# Antibody Fv design against an Immunity 22 family protein

Target, an Immunity 22 family protein or one domain of it: MENRVHLWIGSNFSSEEEYTYYFELDYSEEDGIDSPNYRVCGFCKDLGIVWYDEDFIGVIPRFDNNVTLDEILVDAAVDESEISFIKAKCEELGIKSANAIFWYQDPELVIKNSDNQTYNNLHYVGEYNGD

Starting Fv, with its heavy (H:) and light (L:) chains each numbered sequentially: VH: EVQLQQSGPELVQPGASVKISCKTSGYTYADLSMHWVKQSHGKSLEWIGGINTDSGKTSYKQSFKDKATLTVDKSSSTAYMELNSLTSEDSAVYYCATGGFLYWGQGTLVTVSA VL: DILLTQSPAILSVSPGERVSFSCRASQSVKRNLHWFQQRINGSPRLLIEYATISVSGIPSRFSGSGSGTDFTLTINSVESEDIADYYCQQTKSKTITFGSGTKLEIK

In silico complex, binder last:
């Protein structure tokens, strides 16, 4: 099975409730995504989908302040050989430091992205080999 | 940008039916459900029902189950609400809304007069 | 059906003042309570979802609080563009309901 992850890096200083709400799936409906009362989470809205697999997302605790790219990448589920490519992409996007990072493993997911779109105030930095 | 464009105002006689359309543009996959809301002049908002535009499943407020019928035409990205057996109590502005009530149509005025 | 009672019916304040809107549910809706603004001749506009979460693009002067049965919408410094009716909505039950509304007037 190919282990590739999509990666987001940036700065988000909202409350923990607001930050985690973005990822929260609605399990309350008997008919699930077919129900007219189903609500699509922020992450799904930004991806243009109605559901994501929570078993394949990595959302780690944010830092209280922005930290260096080396620090933000320490716990990221990416192969060590990808670190230099990730840092180069961040510099291209103007990201010199960050307090937040998350990743999602879905090799079939195609992300249509503009440099202006953010995901919970983070930027999409690409798809990389996982560790 | 997501936009909901509703059909124009309706002036109808008691006992008639009316079918209001709500066309979505700029929408990708996000929330597929369309809700309908009634607002009588000078009064609050009243939820009528909703339809999942992909599955076609509906949910109605009990008082509207025999009054309103919600349908969708996926090929044209258009949702419909039909109101039957109209009375003066049905005179109101009717809104469509999607994206968890984030996006609203401009409203359709229905006036029922003798 | 879950009844949402909004009070007062009319709030009249001066520009720059702090104002709070009350919404009380007839039974617990947990955090499934949302706030809308409706200007004259306009469509409703979602301000706050799930009691406390601001919608993207809404001015920071708007905030929400509460859970269960008692909820508050607050504008910390009212501006003239805030003249509108304000509604709460619950989505806890399958039958969605709205409150009766509070009209905000600026002196």
């Amino acid at each position: 099975m190919e282990n590739r992850v999509h990666l987001w890096i940036g700065s988000n200083f909202s409350s923990e409730e607001e930050y985690t709400y973005y990822f929260e799936l609605d399990y309350s409906e008997e008919d699930g995504i077919d129900s007219p009362n189903y609500r699509v989470c922020g992450f799904c809205k930004d991806l243009g989908i109605v559901w994501y697999d929570e078993d394949f997302i990595g959302v780690i605790p944010r830092f209280d302040n922005n930290v260096t790219l080396d620090e933000i990448l320490v716990d990221a589920a990416v192969d060590e050989s990808e670190i230099s490519f990730i840092k180069a992409k961040c510099e291209e996007l103007g990201i010199k430091s960050a307090n937040a990072i998350f990743w999602y493993q879905d090799p079939e997911l195609v992300i249509k992205n503009s440099d202006n779109q953010t995901y919970n105030n983070l930027h999409y930095v690409g798809e990389y080999n996982g560790d | 940008e997501v936009q909901l464009q509703q059909s124009g105002p309706e002036l109808v006689q008691p006992g008639a039916s009316v079918k209001i359309s709500c066309k979505t543009s700029g929408y990708t996959y996000a929330d597929l459900s369309m809700h309908w809301v009634k607002q009588s002049h000078g009064k609050s908002l009243e939820w009528i029902g909703g339809i999942n535009t992909d599955s076609g499943k509906t949910s109605y407020k009990q008082s509207f189950k025999d009054k309103a019928t919600l349908t969708v035409d996926k090929s044209s990205s258009t949702a419909y609400m039909e109101l039957n057996s109209l009375t003066s109590e049905d005179s109101a502005v009717y809104y469509c809304a999607t994206g968890g009530f984030l996006y609203w149509g401009q409203g359709t005025l229905v006036t029922v007069s003798a | 059906d879950i009844l949402l009672t909004q009070s007062p019916a009319i709030l009249s304040v001066s520009p720059g003042e702090r104002v709070s809107f009350s919404c009380r549910a007839s039974q617990s809706v947990k955090r499934n309570l949302h706030w809308f603004q409706q200007r004259i001749n306009g469509s409703p506009r979602l301000l706050i979802e799930y009691a406390t979460i601001s919608v993207s693009g809404i001015p920071s002067r708007f905030s929400g609080s509460g859970s269960g049965t008692d909820f508050t919408l607050t504008i910390n410094s009212v501006e003239s563009e805030d003249i509108a009716d304000y509604y709460c909505q619950q989505t806890k039950s399958k039958t969605i309901t709205f409150g009766s509304g509070t009209k905000l007037e600026i002196k």

All structures and outcomes described here were predicted by modelling, and none was checked by experiment.

## CDR-H3 and its neighbouring loops

The first candidate, H:L32P/H:G100N, left the modelled interface essentially unchanged. Neither original residue had a steady contact with the target, whose residues are written here without a prefix. The proline only brushed I33 and V50, and the asparagine grazed Y38, R39, V40 and K45. The starting design remained the reference, the best design so far.

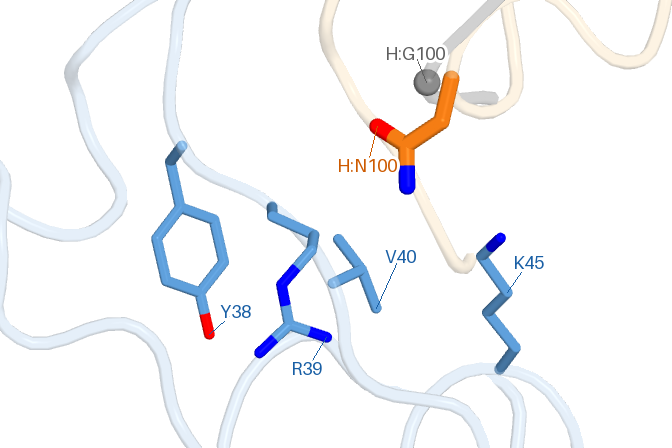
H:G100N beside target Y38, R39, V40 and K45, with the old side chain in gray, the new one in orange and target residues in blue. Each close-up shows one of several predicted models, with close polar atoms joined by dashes; the text counts only contacts that most of the models share.

With H:G100N/H:L102E, the modelled interface improved. Both CDR-H3 positions went from having no steady contact to lightly touching the target, H:N100 at R39 and K45, and H:E102 at K45. L:Y50 also gained a hydrogen bond to R39. An acid plausibly suited this basic patch better than leucine, although the glutamate was not tested alone. This candidate became the reference.

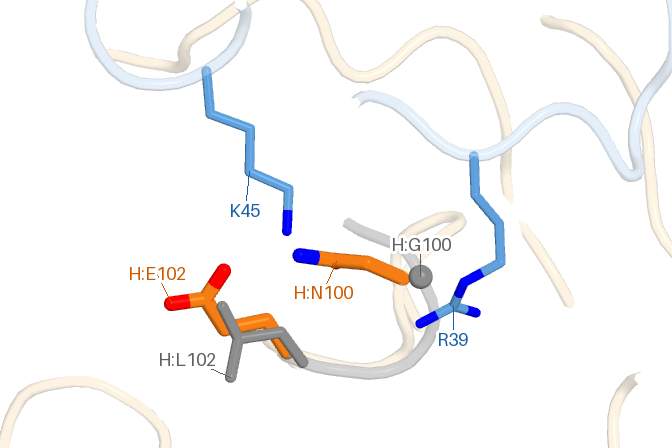
H:G100N and H:L102E near target R39 and K45.

H:N100E/L:R31H caused the modelled interface to deteriorate. The added glutamate merely skimmed V40 and K45. In CDR-L1, the arginine's salt bridge to E17 gave way to a histidine that hydrogen-bonded to E17 and lay against it and Y21. Hydrogen bonds from L:Y50 to R39 and from H:N52 to the S35 backbone disappeared. A mostly neutral histidine may have been a poorer partner for this acidic helix, and both mutations were discarded.

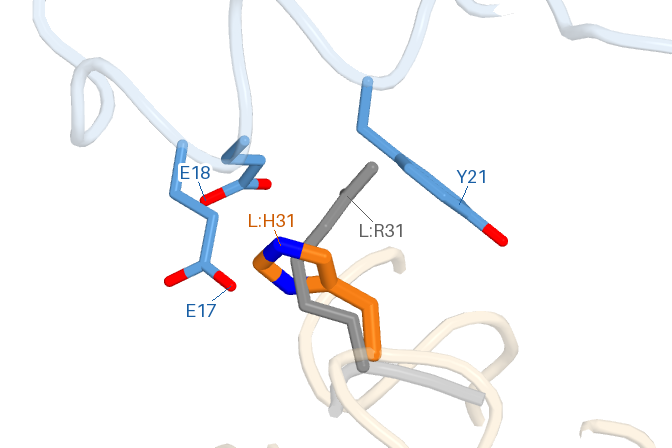
L:R31H with target E17, E18 and Y21, the old binder superimposed on the new pose.

The modelled interface also deteriorated with H:L32Y/H:E102L. Tyrosine rested against V50 just as leucine had. Restoring H:L102 removed the light contact with K45, and the bond between L:Y50 and R39 was lost. This was consistent with a useful acid at H:102, though the tyrosine could have shared responsibility.

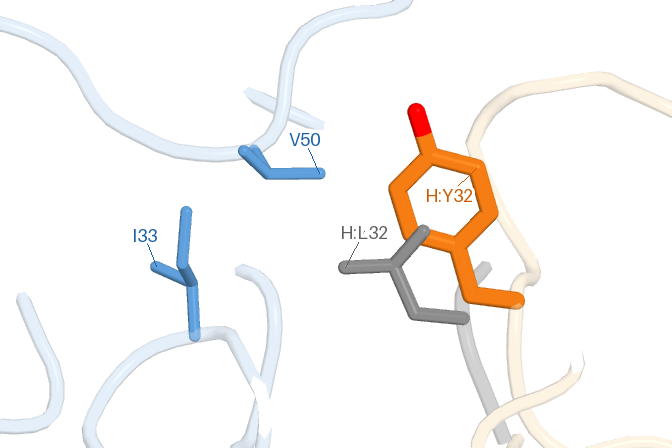
H:L32Y beside target I33 and V50.

H:A30S/L:Y50R made no appreciable difference and was not retained. The serine came within reach of V40 and K45, where alanine had made no steady contact. Arginine preserved the tyrosine's packing against Y21 but lost both the packing and the hydrogen bond with R39, suggesting that these were dispensable.

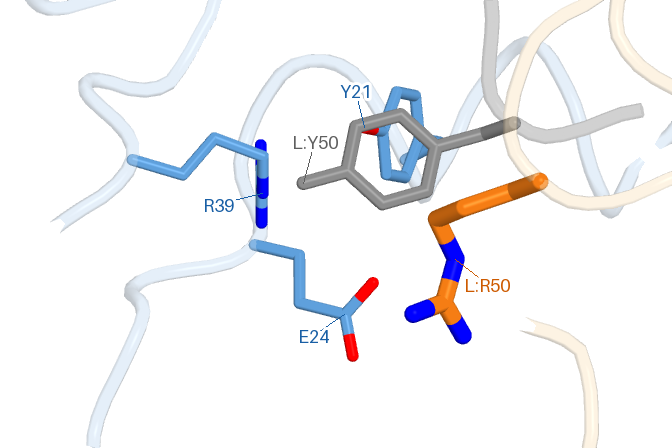
L:Y50R among target Y21, E24 and R39.

## CDR-H1 and the target loop around P36

After H:S33G/L:K94S, the modelled interface held level and the reference stood. H:S33 had leaned on P36 and hydrogen-bonded to its backbone, whereas glycine scarcely reached it. In CDR-L3, L:S94 formed a main-chain hydrogen bond to N37, which the lysine had only grazed. Either the changes offset each other or neither mattered much.

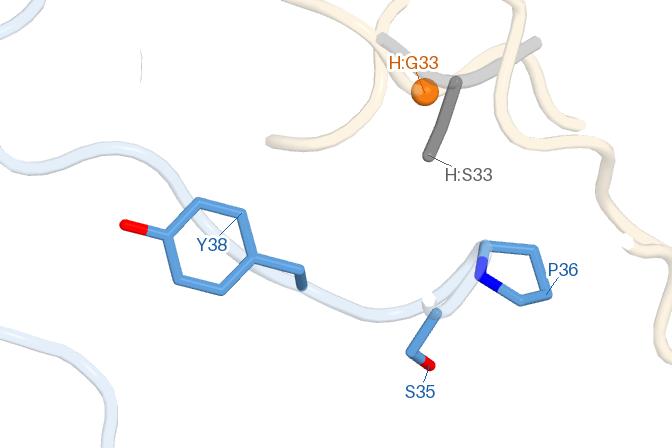
H:S33G facing target S35, P36 and Y38.

H:S33R/L:T52F improved the modelled interface greatly. Whereas serine had engaged only P36, H:R33 lay against I33 and Y38 and hydrogen-bonded to the backbone of S35, P36 and Y38. Arginine's long side chain ends in a group rich in hydrogen-bond donors, which probably suited the loop's exposed carbonyls. L:F52 met E18 and Y21, where threonine had made no steady contact.

The pose shifted, bringing H:D31 against I33 and V40, while H:N52 lost its bond to the I33 backbone and its packing with D34. Both mutations entered the new reference.

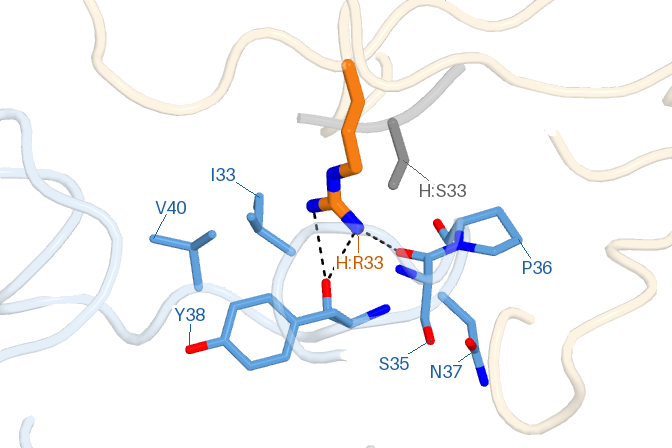
H:S33R within the target loop, with I33, S35, P36, N37, Y38 and V40.

A large deterioration followed H:D31I/H:R33S. Serine reduced the arginine's network to contact with P36 alone, and isoleucine, despite being hydrophobic, did not take over the aspartate's contacts with I33 and V40. The pose moved, and H:H35 and H:W47 no longer packed against P36. L:F52 was still present, so it could not sustain the earlier gain in this setting.

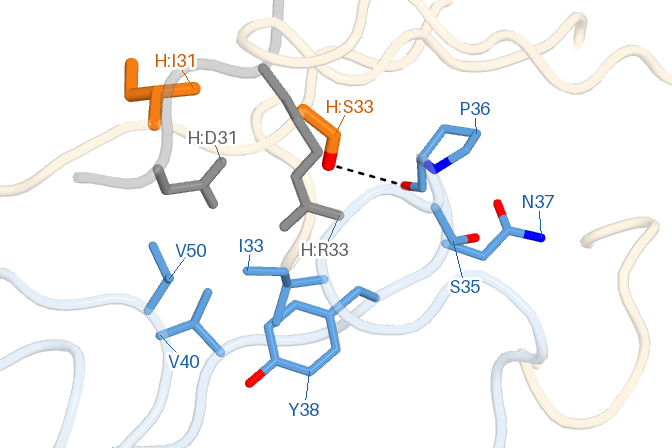
H:R33S and H:D31I with target I33, S35, P36, N37, Y38, V40 and V50.

With H:Y29F/H:D31S, the modelled interface again deteriorated sharply. Phenylalanine lost the tyrosine's faint contact with K45, and H:S31 sat against G48 and I49 instead of I33 and V40. Although H:R33 was unmutated, it exchanged backbone bonds to S35 and P36 for bonds to I33 and D34. Its neighbours therefore seemed to influence how it engaged the loop. The reference was kept.

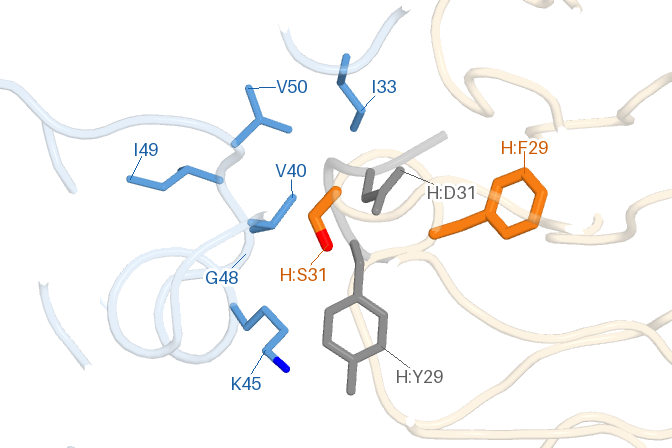
H:D31S and H:Y29F with target I33, V40, K45, G48, I49 and V50.

## The edge near target K45

H:N100R/L:S93T had little net effect on the modelled interface and was not adopted. L:T93 kept the serine's main-chain bond to N37. H:R100 pressed against K45, which asparagine had hardly reached, bringing like charges together. The salt bridge that H:E102 made with K45 in the reference was lost, as was the contact of H:D31 with V40. The contacts did not explain why this was tolerated.

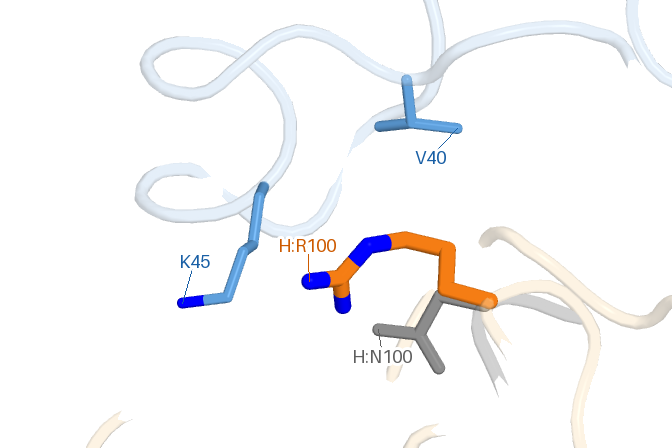
H:N100R next to target V40 and K45.

H:A30L/H:S55H led to a deterioration. Alanine had nestled against I49, but the larger leucine met K45 instead. In CDR-H2, histidine gave up the serine's hydrogen bond to D34 and retained only a slight contact. The pose shifted, H:D31 left I33 and V40, and H:R33 lost its packing with I33 while bonding to the I33 and D34 backbone. Added bulk at either site may have unsettled the fit.

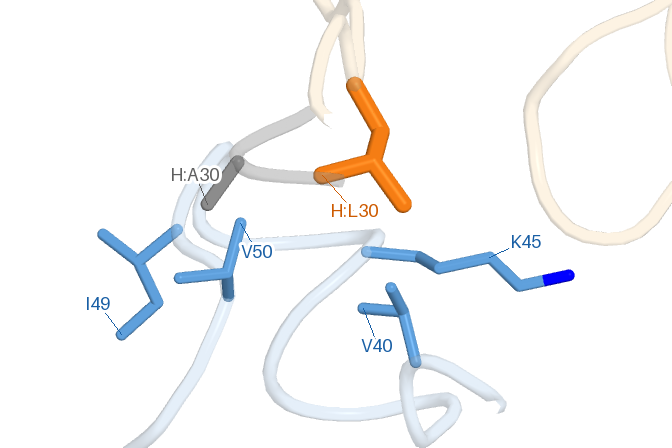
H:A30L with target V40, K45, I49 and V50, the old binder superimposed on the new pose.

## CDR-H1 and the light-chain contacts with the target helix

The modelled interface deteriorated with H:R33F/L:R31K. Phenylalanine lay along D34, S35 and P36, but its ring could not donate the arginine's hydrogen bonds. L:K31 maintained the salt bridge to E17 while losing contact with Y21. Bulk alone thus appeared insufficient at H:33, although the lysine may also have contributed.

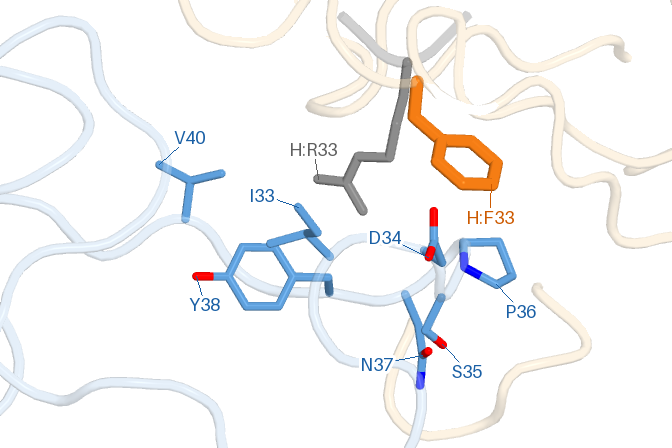
H:R33F with target I33, D34, S35, P36, N37, Y38 and V40.

H:R33S/L:F52S produced a severe deterioration, leaving the reference in place. H:S33 kept only packing with P36, and L:S52 made glancing contacts with E17 and E18 in place of the ring's fit against E18 and Y21. The pose shifted once more, and H:D31 came away from I33 and V40.

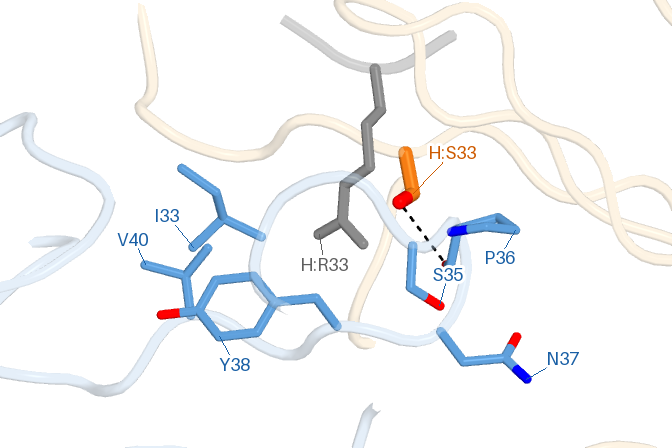
H:R33S with target I33, S35, P36, N37, Y38 and V40.

With H:Y29G/L:F52T, the modelled interface improved, and this candidate became the reference. Glycine gave up a marginal contact with K45, while the restored L:T52 traded aromatic packing for a hydrogen bond to E18. L:R31 gained a salt bridge to E18, and H:A30 reached G48, although H:D31 loosened its contact with I33. Glycine may have let CDR-H1 settle differently, but neither mutation was isolated. Since L:F52 proved unnecessary, H:R33 was the likelier source of the earlier large gain.

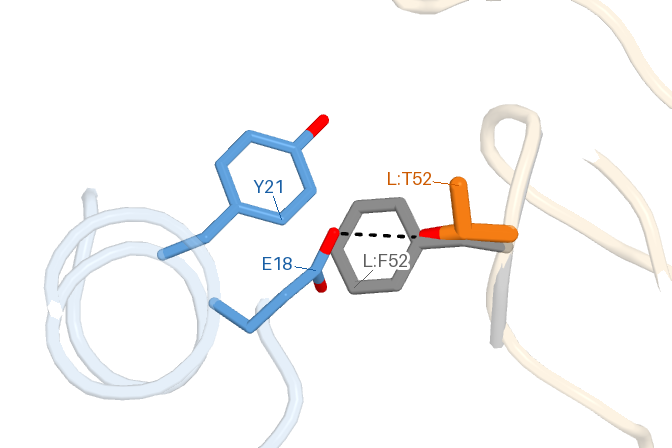
L:F52T beside target E18 and Y21.

Applied to this reference, H:D31I/H:R33S again made the modelled interface deteriorate markedly. H:D31 had by now been only loosely in touch with I33, V40 and V50, and isoleucine found no steady partner. Serine once more engaged only P36, the pose shifted, and H:H35 and H:W47 lost their packing against that proline. Both mutations were rejected.

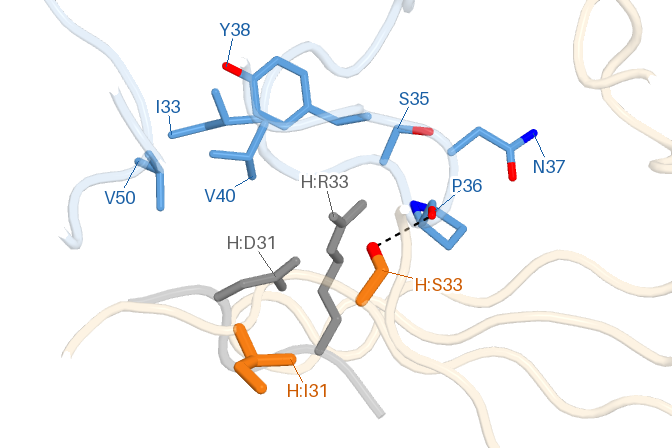
H:R33S and H:D31I with target I33, S35, P36, N37, Y38, V40 and V50.

## The resulting interface

The best design carried H:Y29G/H:S33R/H:G100N/H:L102E, with the light chain back at its starting sequence. Its modelled interface was confidently predicted and much improved over the start.

Final sequence: VH: EVQLQQSGPELVQPGASVKISCKTSGYTGADLRMHWVKQSHGKSLEWIGGINTDSGKTSYKQSFKDKATLTVDKSSSTAYMELNSLTSEDSAVYYCATGNFEYWGQGTLVTVSA VL: DILLTQSPAILSVSPGERVSFSCRASQSVKRNLHWFQQRINGSPRLLIEYATISVSGIPSRFSGSGSGTDFTLTINSVESEDIADYYCQQTKSKTITFGSGTKLEIK

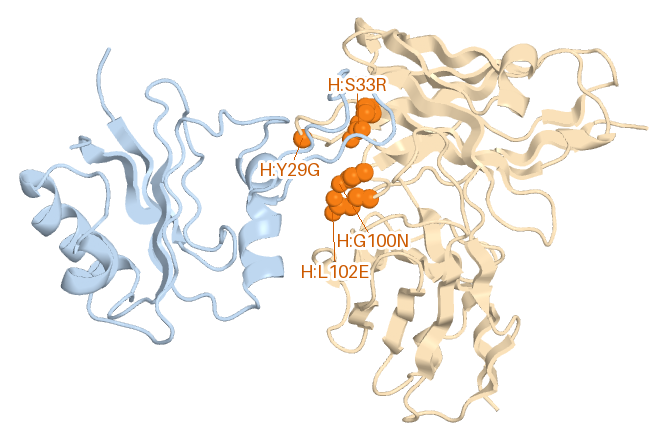
The whole final complex, with the target in pale blue, the binder in pale orange and side chains that differ from the start as orange spheres.

Above all, the predictions favored a binder that gripped the target loop from I33 to Y38. Arginine at H:33 combined packing with hydrogen bonds to the loop's backbone, and every candidate that replaced it deteriorated. Around it, H:H35, H:W47, H:S59 and L:I96 enclosed P36. Polar H:N52 and H:S55 and basic H:K57 engaged D34, while the main chain of L:T91, L:K92 and L:S93 held N37, and L:K94 reached E29 and S35.

On the target helix, the favored design placed a long basic side chain, L:R31, against E18 and Y21, a hydroxyl at L:52 beside E18, and L:Y50 and L:I53 against Y21. At the other edge, small H:A30 fitted against G48 and I49 and acidic H:E102 paired with K45, although that salt bridge was not indispensable.

The predictions argued against short or purely aromatic side chains at H:33. More tentatively, because every mutation came paired with another, they disfavored replacing H:D31 or L:R31, enlarging H:A30 and H:S55 together, and returning H:102 to leucine.